The starting design is a 94-residue helical minibinder that lays its first helix across the target, a bacterial HxlR-type helix-turn-helix domain protein.

Target sequence: MPVMNWRSNCPLSCALDVLGDKWSLLIVRDLFIHGSRTYSEFSESPEKISTNILAARLKLLTHLQLIKRVKPDSHRRGNAYELTDSGRALEPLLMAYGKWASRNLNQFNPGMTRL

Starting binder: MSNRDKYWLILSYMAAKIKRLREEINELLKNKKSNLSKKDIKALKKMLKILKKFKKEIKELLENIDDFSDEEIKKMLKGIEEISKALRRILKKQ

The two are predicted to dock like this:
């Protein structure tokens, strides 16, 4: 069963097929910030992701091994997600998005956080 | 991830959460007289709890990060306290 319906073999196109929605990089952001988050804790994000969209994105990102379920133990709750090594490799992309937006979009959104 | 990048992510994330809650408070209070319903009072009390949680969250997320210039963090915490004071005043009047 195919995981993705790839539009082309261009690597930029492949990245957009996985990460070109409004939500996947925000899920990654939240996991960088918190280390792990449960399904319900993702609702704390300021962007108001719907439960249906969240569930679909978590399922896809898990299947592509960008995130994984936390293994519960005496210190960690089950039902949480964390980044894999592959997911953590998204850090330069995430920061490039934020830095570019901060430098180039502020006149269109004056309320945007500035460093 | 560098401390500078993590600090920026935390700052922008928490600022967005605070702004959204402020907007929800303003919407709840829009066109309200001095008569708050029982439902409105319950919602405002919940929002006050969320503001306390935000202050705790900011401190916890920054606990393991080297001390950076805190002007933006001080501004953020002051904003939370100002909103909290306003809500406590409203709730006290009922």
């Amino acid at each position: 069963m195919p995981v993705m319906n790839w539009r082309s073999n261009c690597p930029l196109s492949c990245a957009l097929d996985v990460l070109g929605d409004k939500w996947s990089l925000l899920i990654v952001r939240d996991l960088f910030i918190h280390g792990s988050r449960t399904y319900s804790e993702f609702s704390e994000s300021p962007e108001k992701i719907s439960t249906n969209i969240l569930a679909a994105r978590l399922k896809l990102l898990t299947h592509l091994q960008l995130i994984k379920r936390v293994k519960p133990d005496s210190h960690r709750r089950g039902n949480a997600y964390e980044l894999t090594d592959s997911g953590r490799a998204l850090e330069p992309l995430l920061m490039a998005y934020g830095k570019w937006a901060s430098r180039n979009l502020n006149q269109f959104n004056p309320g945007m956080t500035r460093l | 991830m560098s401390n500078r990048d993590k600090y920026w992510l935390i700052l922008s994330y928490m600022a967005a959460k605070i702004k959204r809650l402020r907007e929800e408070i303003n919407e709840l209070l829009k066109n309200k007289k001095s008569n708050l319903s029982k439902k409105d009072i319950k919602a405002l009390k919940k929002m006050l709890k969320i503001l306390k949680k935000f202050k705790k969250e900011i401190k916890e997320l920054l606990e393991n990060i080297d001390d950076f210039s805190d002007e933006e963090i001080k501004k953020m915490l002051k904003g939370i306290e100002e909103i909290s004071k306003a809500l406590r005043r409203i709730l006290k009047k009922q």

At one end of that helix, binder Met1, Asp5 and Trp8 gather around the target's Phe32, Met95, Lys99 and Leu115. In the middle, binder Leu9 and Tyr13 lie against the target's Arg29 and Ile33, and Ser12 meets target Thr113. Further along, binder Ala16, Lys17 and Arg20 rest on the target's Pro46. The second helix adds Lys53, paired with target Glu44, and Leu61, against target Ile33 and His34.

Every structure and binding outcome here is computed, and none is measured. Each design makes its swaps in the template, the best binder so far, and is compared with it.

Lys6Leu + Ser12Ala ranks worse than the starting design. Binder Lys6 only grazes the target's Phe32, and leucine finds no lasting partner. Alanine at 12 sits against target Thr113 as serine does, and binder Ile10 gains contact with target Ile33. These small shifts do not explain the drop.

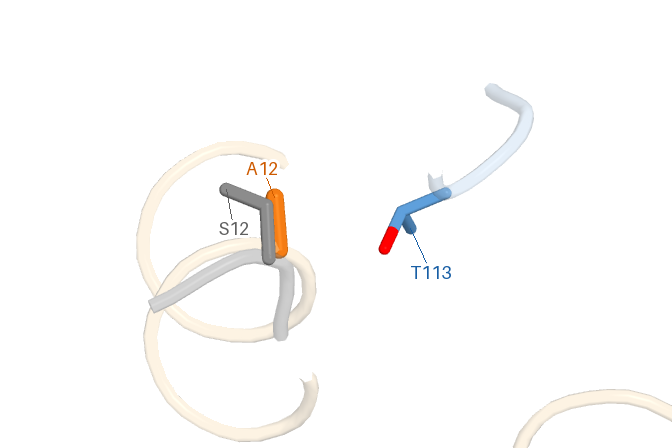
Ser12Ala beside target Thr113, with the old side chain in gray, the new one in orange and target residues in blue. Each close-up shows one of several predicted models, with close polar atoms joined by dashes; some don't hold up in repeat predictions, and the text doesn't count them.

With Tyr13Ile + Leu61Val, computed binding goes down sharply, and the binder cannot be placed with confidence. In the template, Tyr13 spans the target's Arg29, Ile33, His34 and Pro46 and hydrogen-bonds to His34, while Leu61 covers part of the same patch. Both swaps shorten a side chain there, so either or both could be responsible.

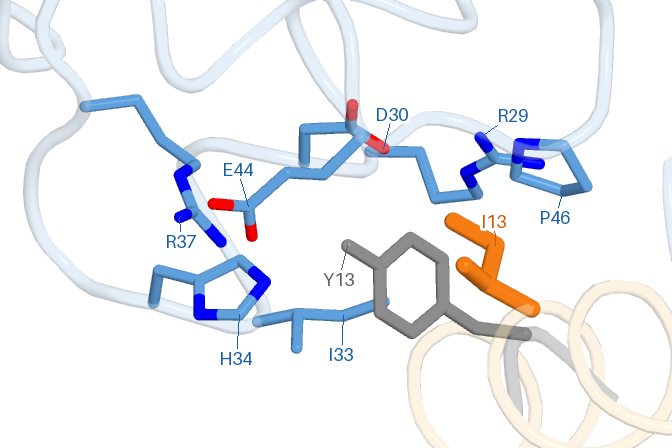
Tyr13Ile, laid onto the earlier design's pose, with target Arg29, Ile33, His34 and Pro46 among the residues drawn.

Trp8Arg + Leu62Asp scores above the template. Arginine at binder position 8 gives up tryptophan's contacts with target Met95 and Gly98, keeps Leu115, and comes near the like charge of target Arg114. On the second helix, where Leu62 has no regular partner, aspartate forms a salt bridge with that same Arg114. Binder Ser12 also gains a hydrogen bond to target Thr113. The new charge pair is a plausible source of the gain, though the swaps cannot be separated. Both enter the template.

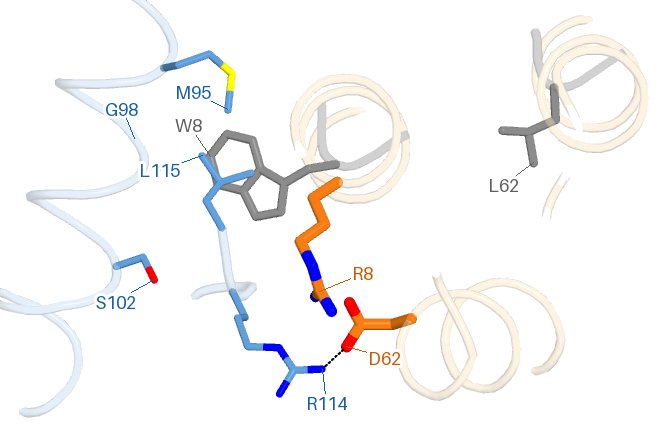
Trp8Arg and Leu62Asp with target Met95, Gly98, Arg114 and Leu115.

The modelled interaction gets weaker with Arg8Glu + Ile10Thr. Locally, glutamate looks reasonable: it removes the like-charge pairing with target Arg114, touches Met95 and Leu115, and hydrogen-bonds to the Leu115 backbone. Binder position 10 only brushes target Ile33 with either side chain. However, binder Met1 loses its hold on target Phe32, Glu91 and Met95, which may outweigh the new bond.

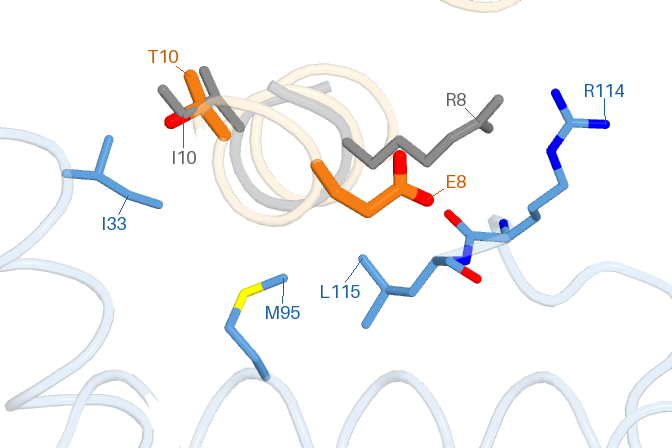
Arg8Glu and Ile10Thr with target Ile33, Met95, Arg114 and Leu115.

Arg8Lys + Leu77Lys is predicted to be harmful. Lysine at binder position 8 hardly reaches target Leu115. On the third helix, Leu77 lies against target Ile33 and His34, and lysine trades that packing for a hydrogen bond to the Ile33 backbone. Binder Ser12 also loses its bond to target Thr113. Reduced nonpolar contact at both swapped sites is a possible cause.

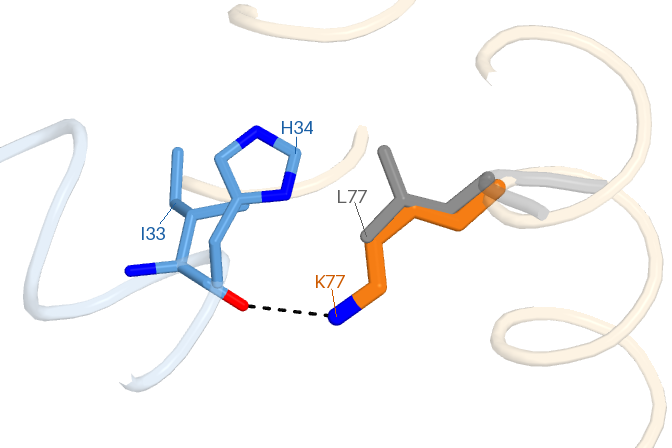
Leu77Lys beside target Ile33 and His34.

Arg88Phe makes computed binding go up. Both side chains, on the binder's third helix, rest against target Glu44, and the arginine forms no salt bridge despite its opposite charge. With phenylalanine in place, binder Lys17 gains packing against target Glu44 and Pro46. The rigid ring may offer a better surface for the glutamate's carbon chain and help this region settle. Phe88 joins Arg8 and Asp62 in the template.

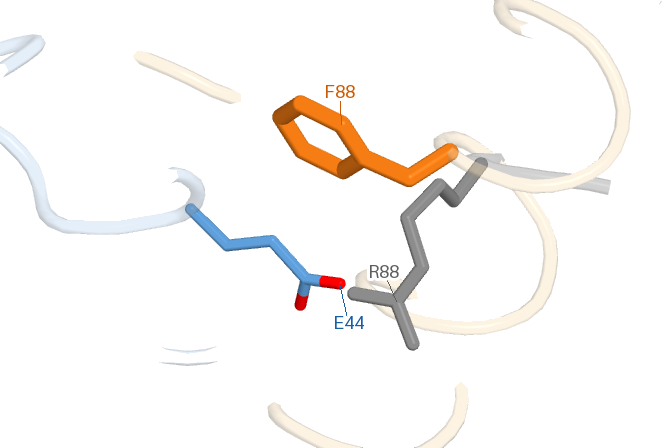
Arg88Phe beside target Glu44.

Lys17Leu scores far below the new template. Binder Lys17, although near the positive charge of target Arg37, lays its chain along target Glu44 and Pro46 and hydrogen-bonds to the Glu44 backbone. Leucine is shorter, has no amine and scarcely meets either residue. Binder Ser84 loses its own hydrogen bond to Glu44, and a new salt bridge from binder Glu24 to target Lys48 does not compensate. The site seems to need both reach and a polar tip.

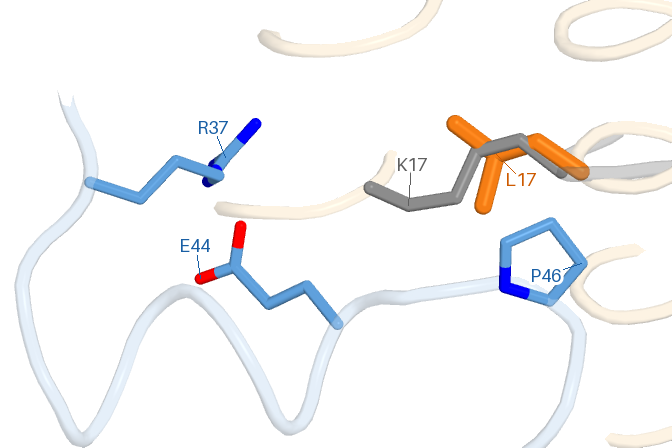
Lys17Leu with target Arg37, Glu44 and Pro46.

Lys17Leu + Ile18Val also ranks much worse. Leucine again falls short of target Glu44 and Pro46, while binder position 18 stays out of the interface with either residue. The bridge between binder Asp62 and target Arg114 disappears as well. Since Lys17Leu is very costly alone, this says little about the valine.

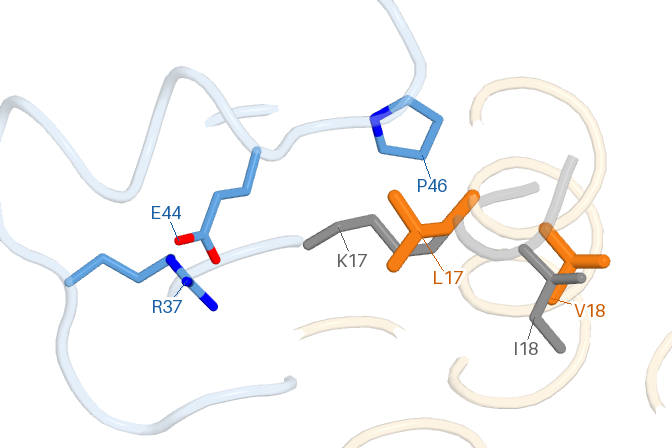
Lys17Leu and Ile18Val with target Arg37, Glu44 and Pro46.

For Tyr13Val + Glu24Leu, computed binding goes down. Valine at binder position 13 keeps contact with target Arg29 and Ile33 but loses Pro46 and His34, hydrogen bond included. At position 24, leucine gives up only a faint contact with target Lys48. Binder Lys17 also stops packing against target Glu44 and Pro46. The missing ring is the likelier cause, though the paired swap leaves that open.

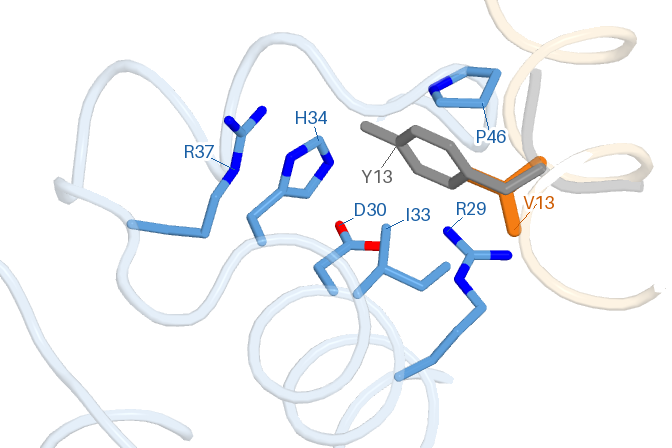
Tyr13Val with target Arg29, Asp30, Ile33, His34, Arg37 and Pro46.

Asp5Asn leaves the modelled interaction much weaker. Binder Asp5 rests on target Met95 and forms a salt bridge with Lys99, whereas asparagine, nearly the same shape but neutral, only skims them. Binder Arg8 comes off target Leu115, and Lys17 trades its backbone bond to target Glu44 for a salt bridge. The negative charge at position 5 appears to anchor this end of the helix.

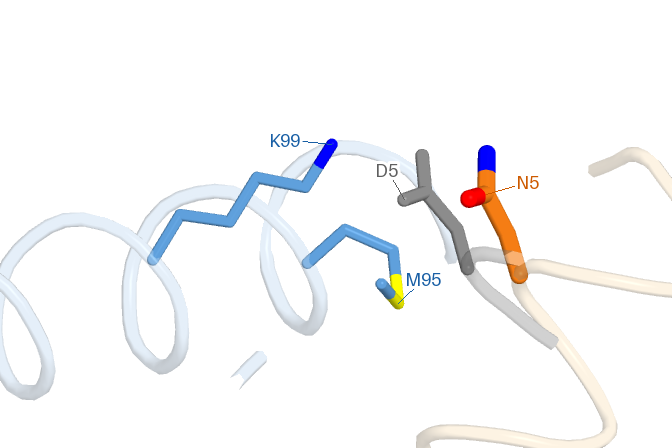
Asp5Asn with target Met95 and Lys99.

Lys17Leu + Glu24Asp is predicted to be very harmful. Aspartate at binder position 24 forms a salt bridge with target Lys48, and leucine does sit against target Pro46 here. Yet the hydrogen bonds from binder positions 17 and 84 to target Glu44 are gone, as is the bridge from binder Lys85 to target Glu41. A charge pair at the edge does not appear to replace this network.

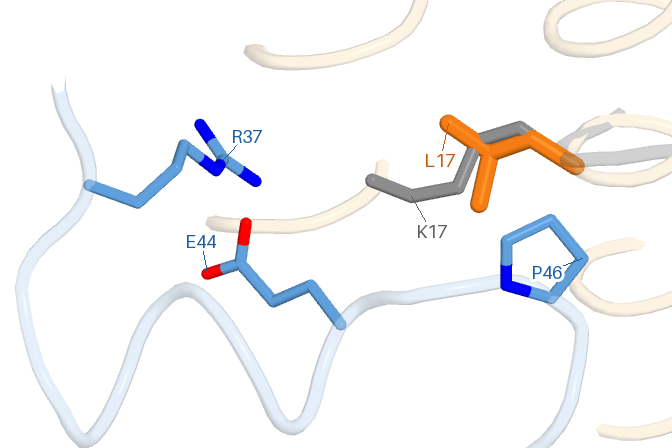
Lys17Leu with target Arg37, Glu44 and Pro46.

Lys6Leu + Ala16Gly ranks worse than the template. Binder position 6 has no stable target contact before or after. The methyl group of binder Ala16 sits on target Pro46, and glycine all but loses that contact. Further off, binder Leu9 leaves target Phe32 and Met95, and Asp62 loses its salt bridge. Glycine may also loosen the helix, but Lys6Leu could share the blame.

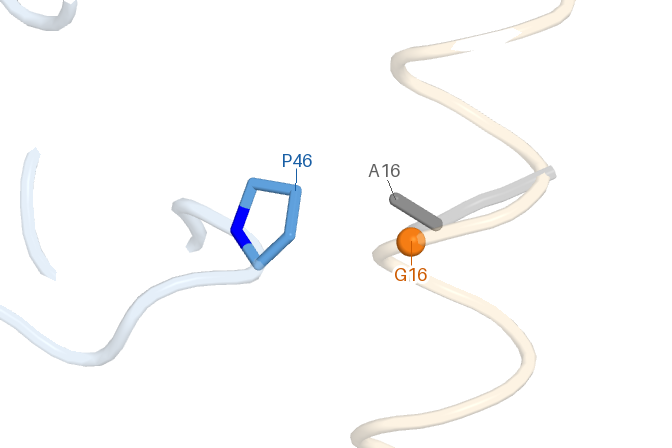
Ala16Gly beside target Pro46.

Computed binding goes down steeply with Glu81Tyr. On the binder's third helix, Glu81 lies against target His34 and pairs with Arg37, despite the nearby negative charge of target Glu44. Tyrosine keeps the His34 contact and adds a hydrogen bond to it, but cannot form the salt bridge. Binder Lys17 loses its packing too. One reading is that the glutamate balances target Arg37 and so makes the neighborhood hospitable to Lys17.

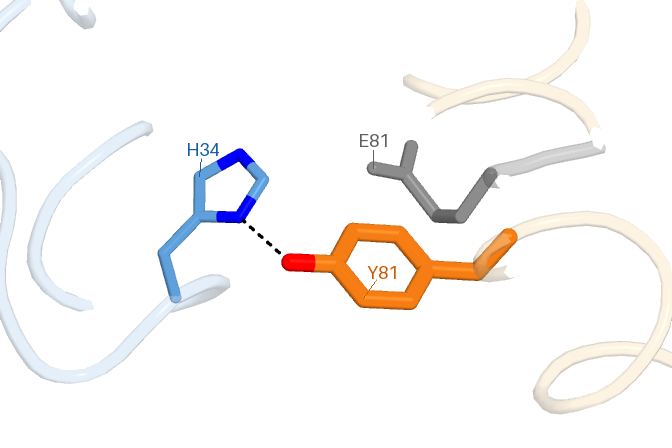
Glu81Tyr beside target His34, with the old binder laid onto the new pose.

Ser12Ala + Lys17Leu scores well below the template. Alanine at binder position 12 still touches target Thr113 but has no hydroxyl to bond with it. Leucine once more makes only glancing contact with target Glu44 and Pro46, and binder Ser84 lets go of Glu44. Lys17Leu could account for a drop this large, so the serine's worth remains unclear.

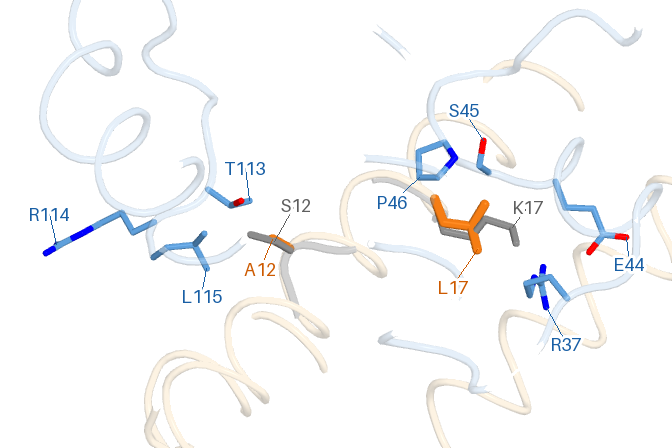
Lys17Leu and Ser12Ala with target Arg37, Glu44, Pro46 and Thr113 among the residues drawn.

With Tyr13Ala, the modelled interaction gets far weaker, and no reliable placement of the binder emerges. A methyl group cannot span target Arg29, Ile33, His34 and Pro46 or hydrogen-bond to His34. This lone swap ties the loss to binder Tyr13 itself, although it does not separate the ring's role from the hydroxyl's.

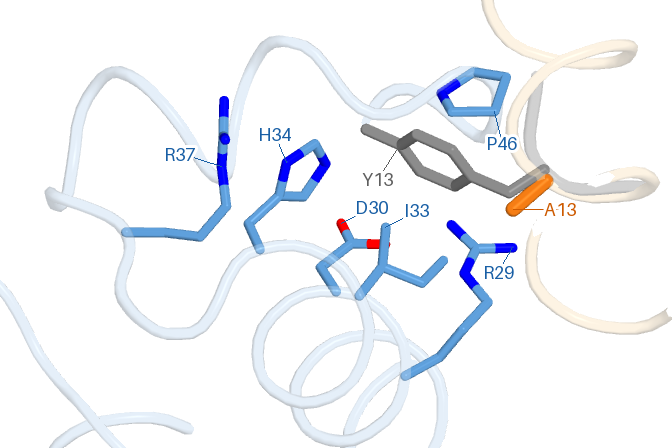
Tyr13Ala with target Arg29, Asp30, Ile33, His34, Arg37 and Pro46.

Tyr13Leu + Glu81Gln ranks far worse. Leucine at binder position 13 reaches target Ile33 and Pro46 but misses Arg29 and His34. Neutral glutamine at 81 loses the salt bridge and only brushes target Arg37. Binder Lys17 shifts its hydrogen bond from the target's Glu44 backbone to His34, and binder Arg20 loses its bond to target Ser43. Both swapped positions are sensitive on their own, so both may contribute.

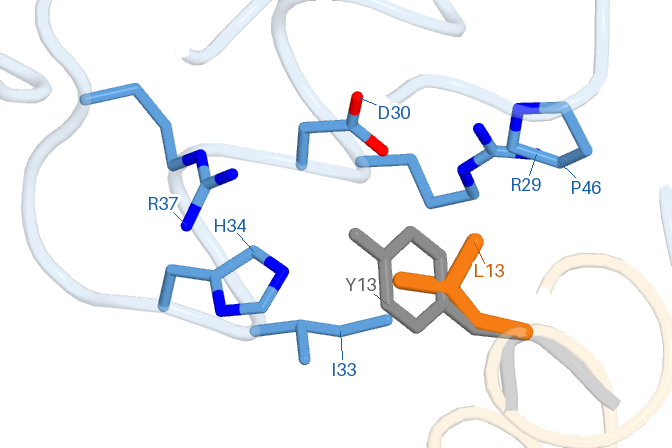
Tyr13Leu with target Arg29, Asp30, Ile33, His34, Arg37 and Pro46.

Arg20Lys + Leu77Thr is predicted to be strongly harmful. The branched tip of binder Arg20 hydrogen-bonds to the backbone of target Ser43 and Ser45. Lysine keeps the charge and the packing against target Pro46 and Lys48, but makes neither bond. Threonine at binder position 77 loses target Ile33 and hardly touches His34. The design sheds both polar and nonpolar contacts, and their shares of the cost are unknown.

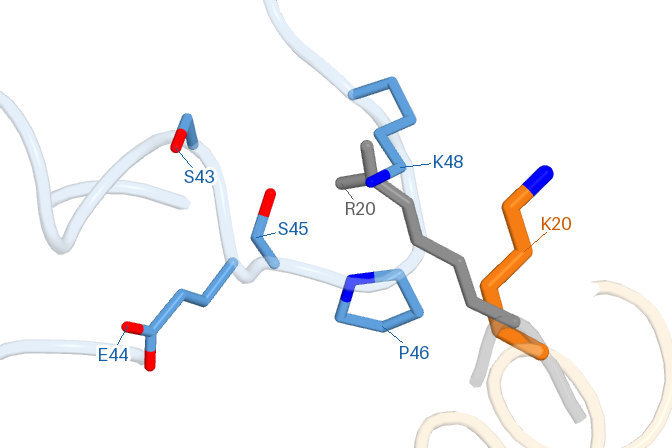
Arg20Lys with target Ser43, Glu44, Ser45, Pro46 and Lys48.

Ile10Glu + Ser12His sends computed binding down by a wide margin. Glutamate at binder position 10 brings a charge toward the nonpolar target Ile33 and largely loses isoleucine's contact with it. The bulkier histidine touches target Thr113 and Leu115 but lacks serine's hydrogen bond. Binder Met1 and Lys17 also lose packing, which suggests that the helix sits less well along its length.

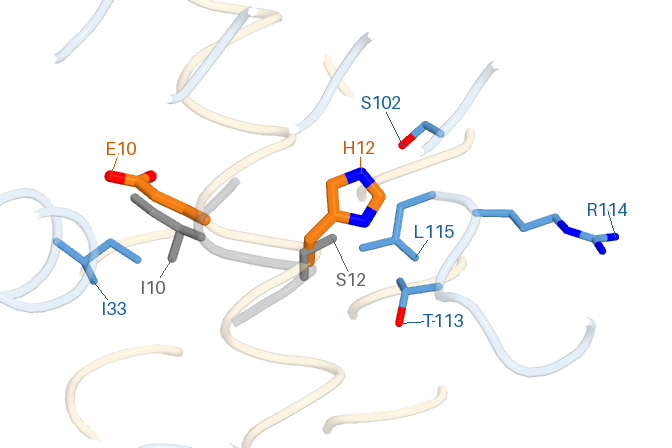
Ser12His and Ile10Glu with target Ile33, Ser102, Thr113, Arg114 and Leu115.

The best design overall carries Trp8Arg + Leu62Asp + Arg88Phe. It ranks far better than the starting design, and its interface is predicted with confidence.

Final binder: MSNRDKYRLILSYMAAKIKRLREEINELLKNKKSNLSKKDIKALKKMLKILKKFKKEIKELDENIDDFSDEEIKKMLKGIEEISKALFRILKKQ

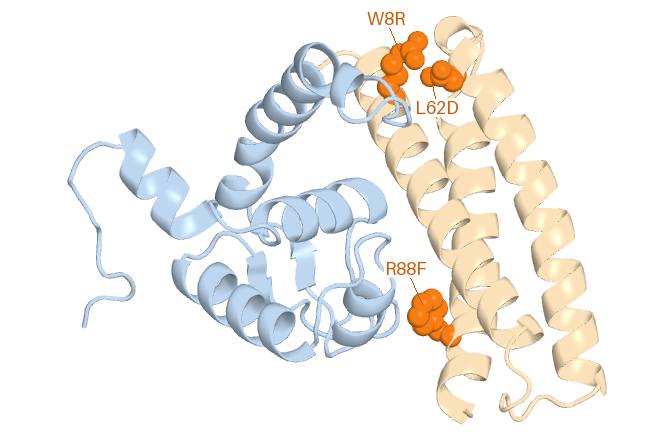
The whole final complex, with the target in pale blue, the binder in pale orange and the side chains that differ from the start as orange spheres.

For this target, the predictions favor a binder with tyrosine at position 13, reaching from target Arg29 and Ile33 to His34 and Pro46. They favor lysine at binder position 17, long and polar enough to bond to the target's Glu44 backbone, and negative charges at binder positions 5 and 81, facing target Lys99 and Arg37. Single swaps support each of these, as well as phenylalanine over arginine at binder position 88, against target Glu44.

Paired swaps give softer support to aspartate at binder position 62 together with arginine at 8, both near target Arg114, and to arginine at 20 for the target's backbone around Ser45. The same caution applies to nonpolar binder residues at 10 and 77 over target Ile33, alanine at 16 on target Pro46, and serine at 12 beside target Thr113.

The predictions argue against replacing binder Tyr13 with an aliphatic residue, putting leucine at 17, or neutralizing Asp5 or Glu81. Nearby like charges need not all be removed, since the best design has several, and an added salt bridge to target Lys48 does not offset the loss of these central contacts.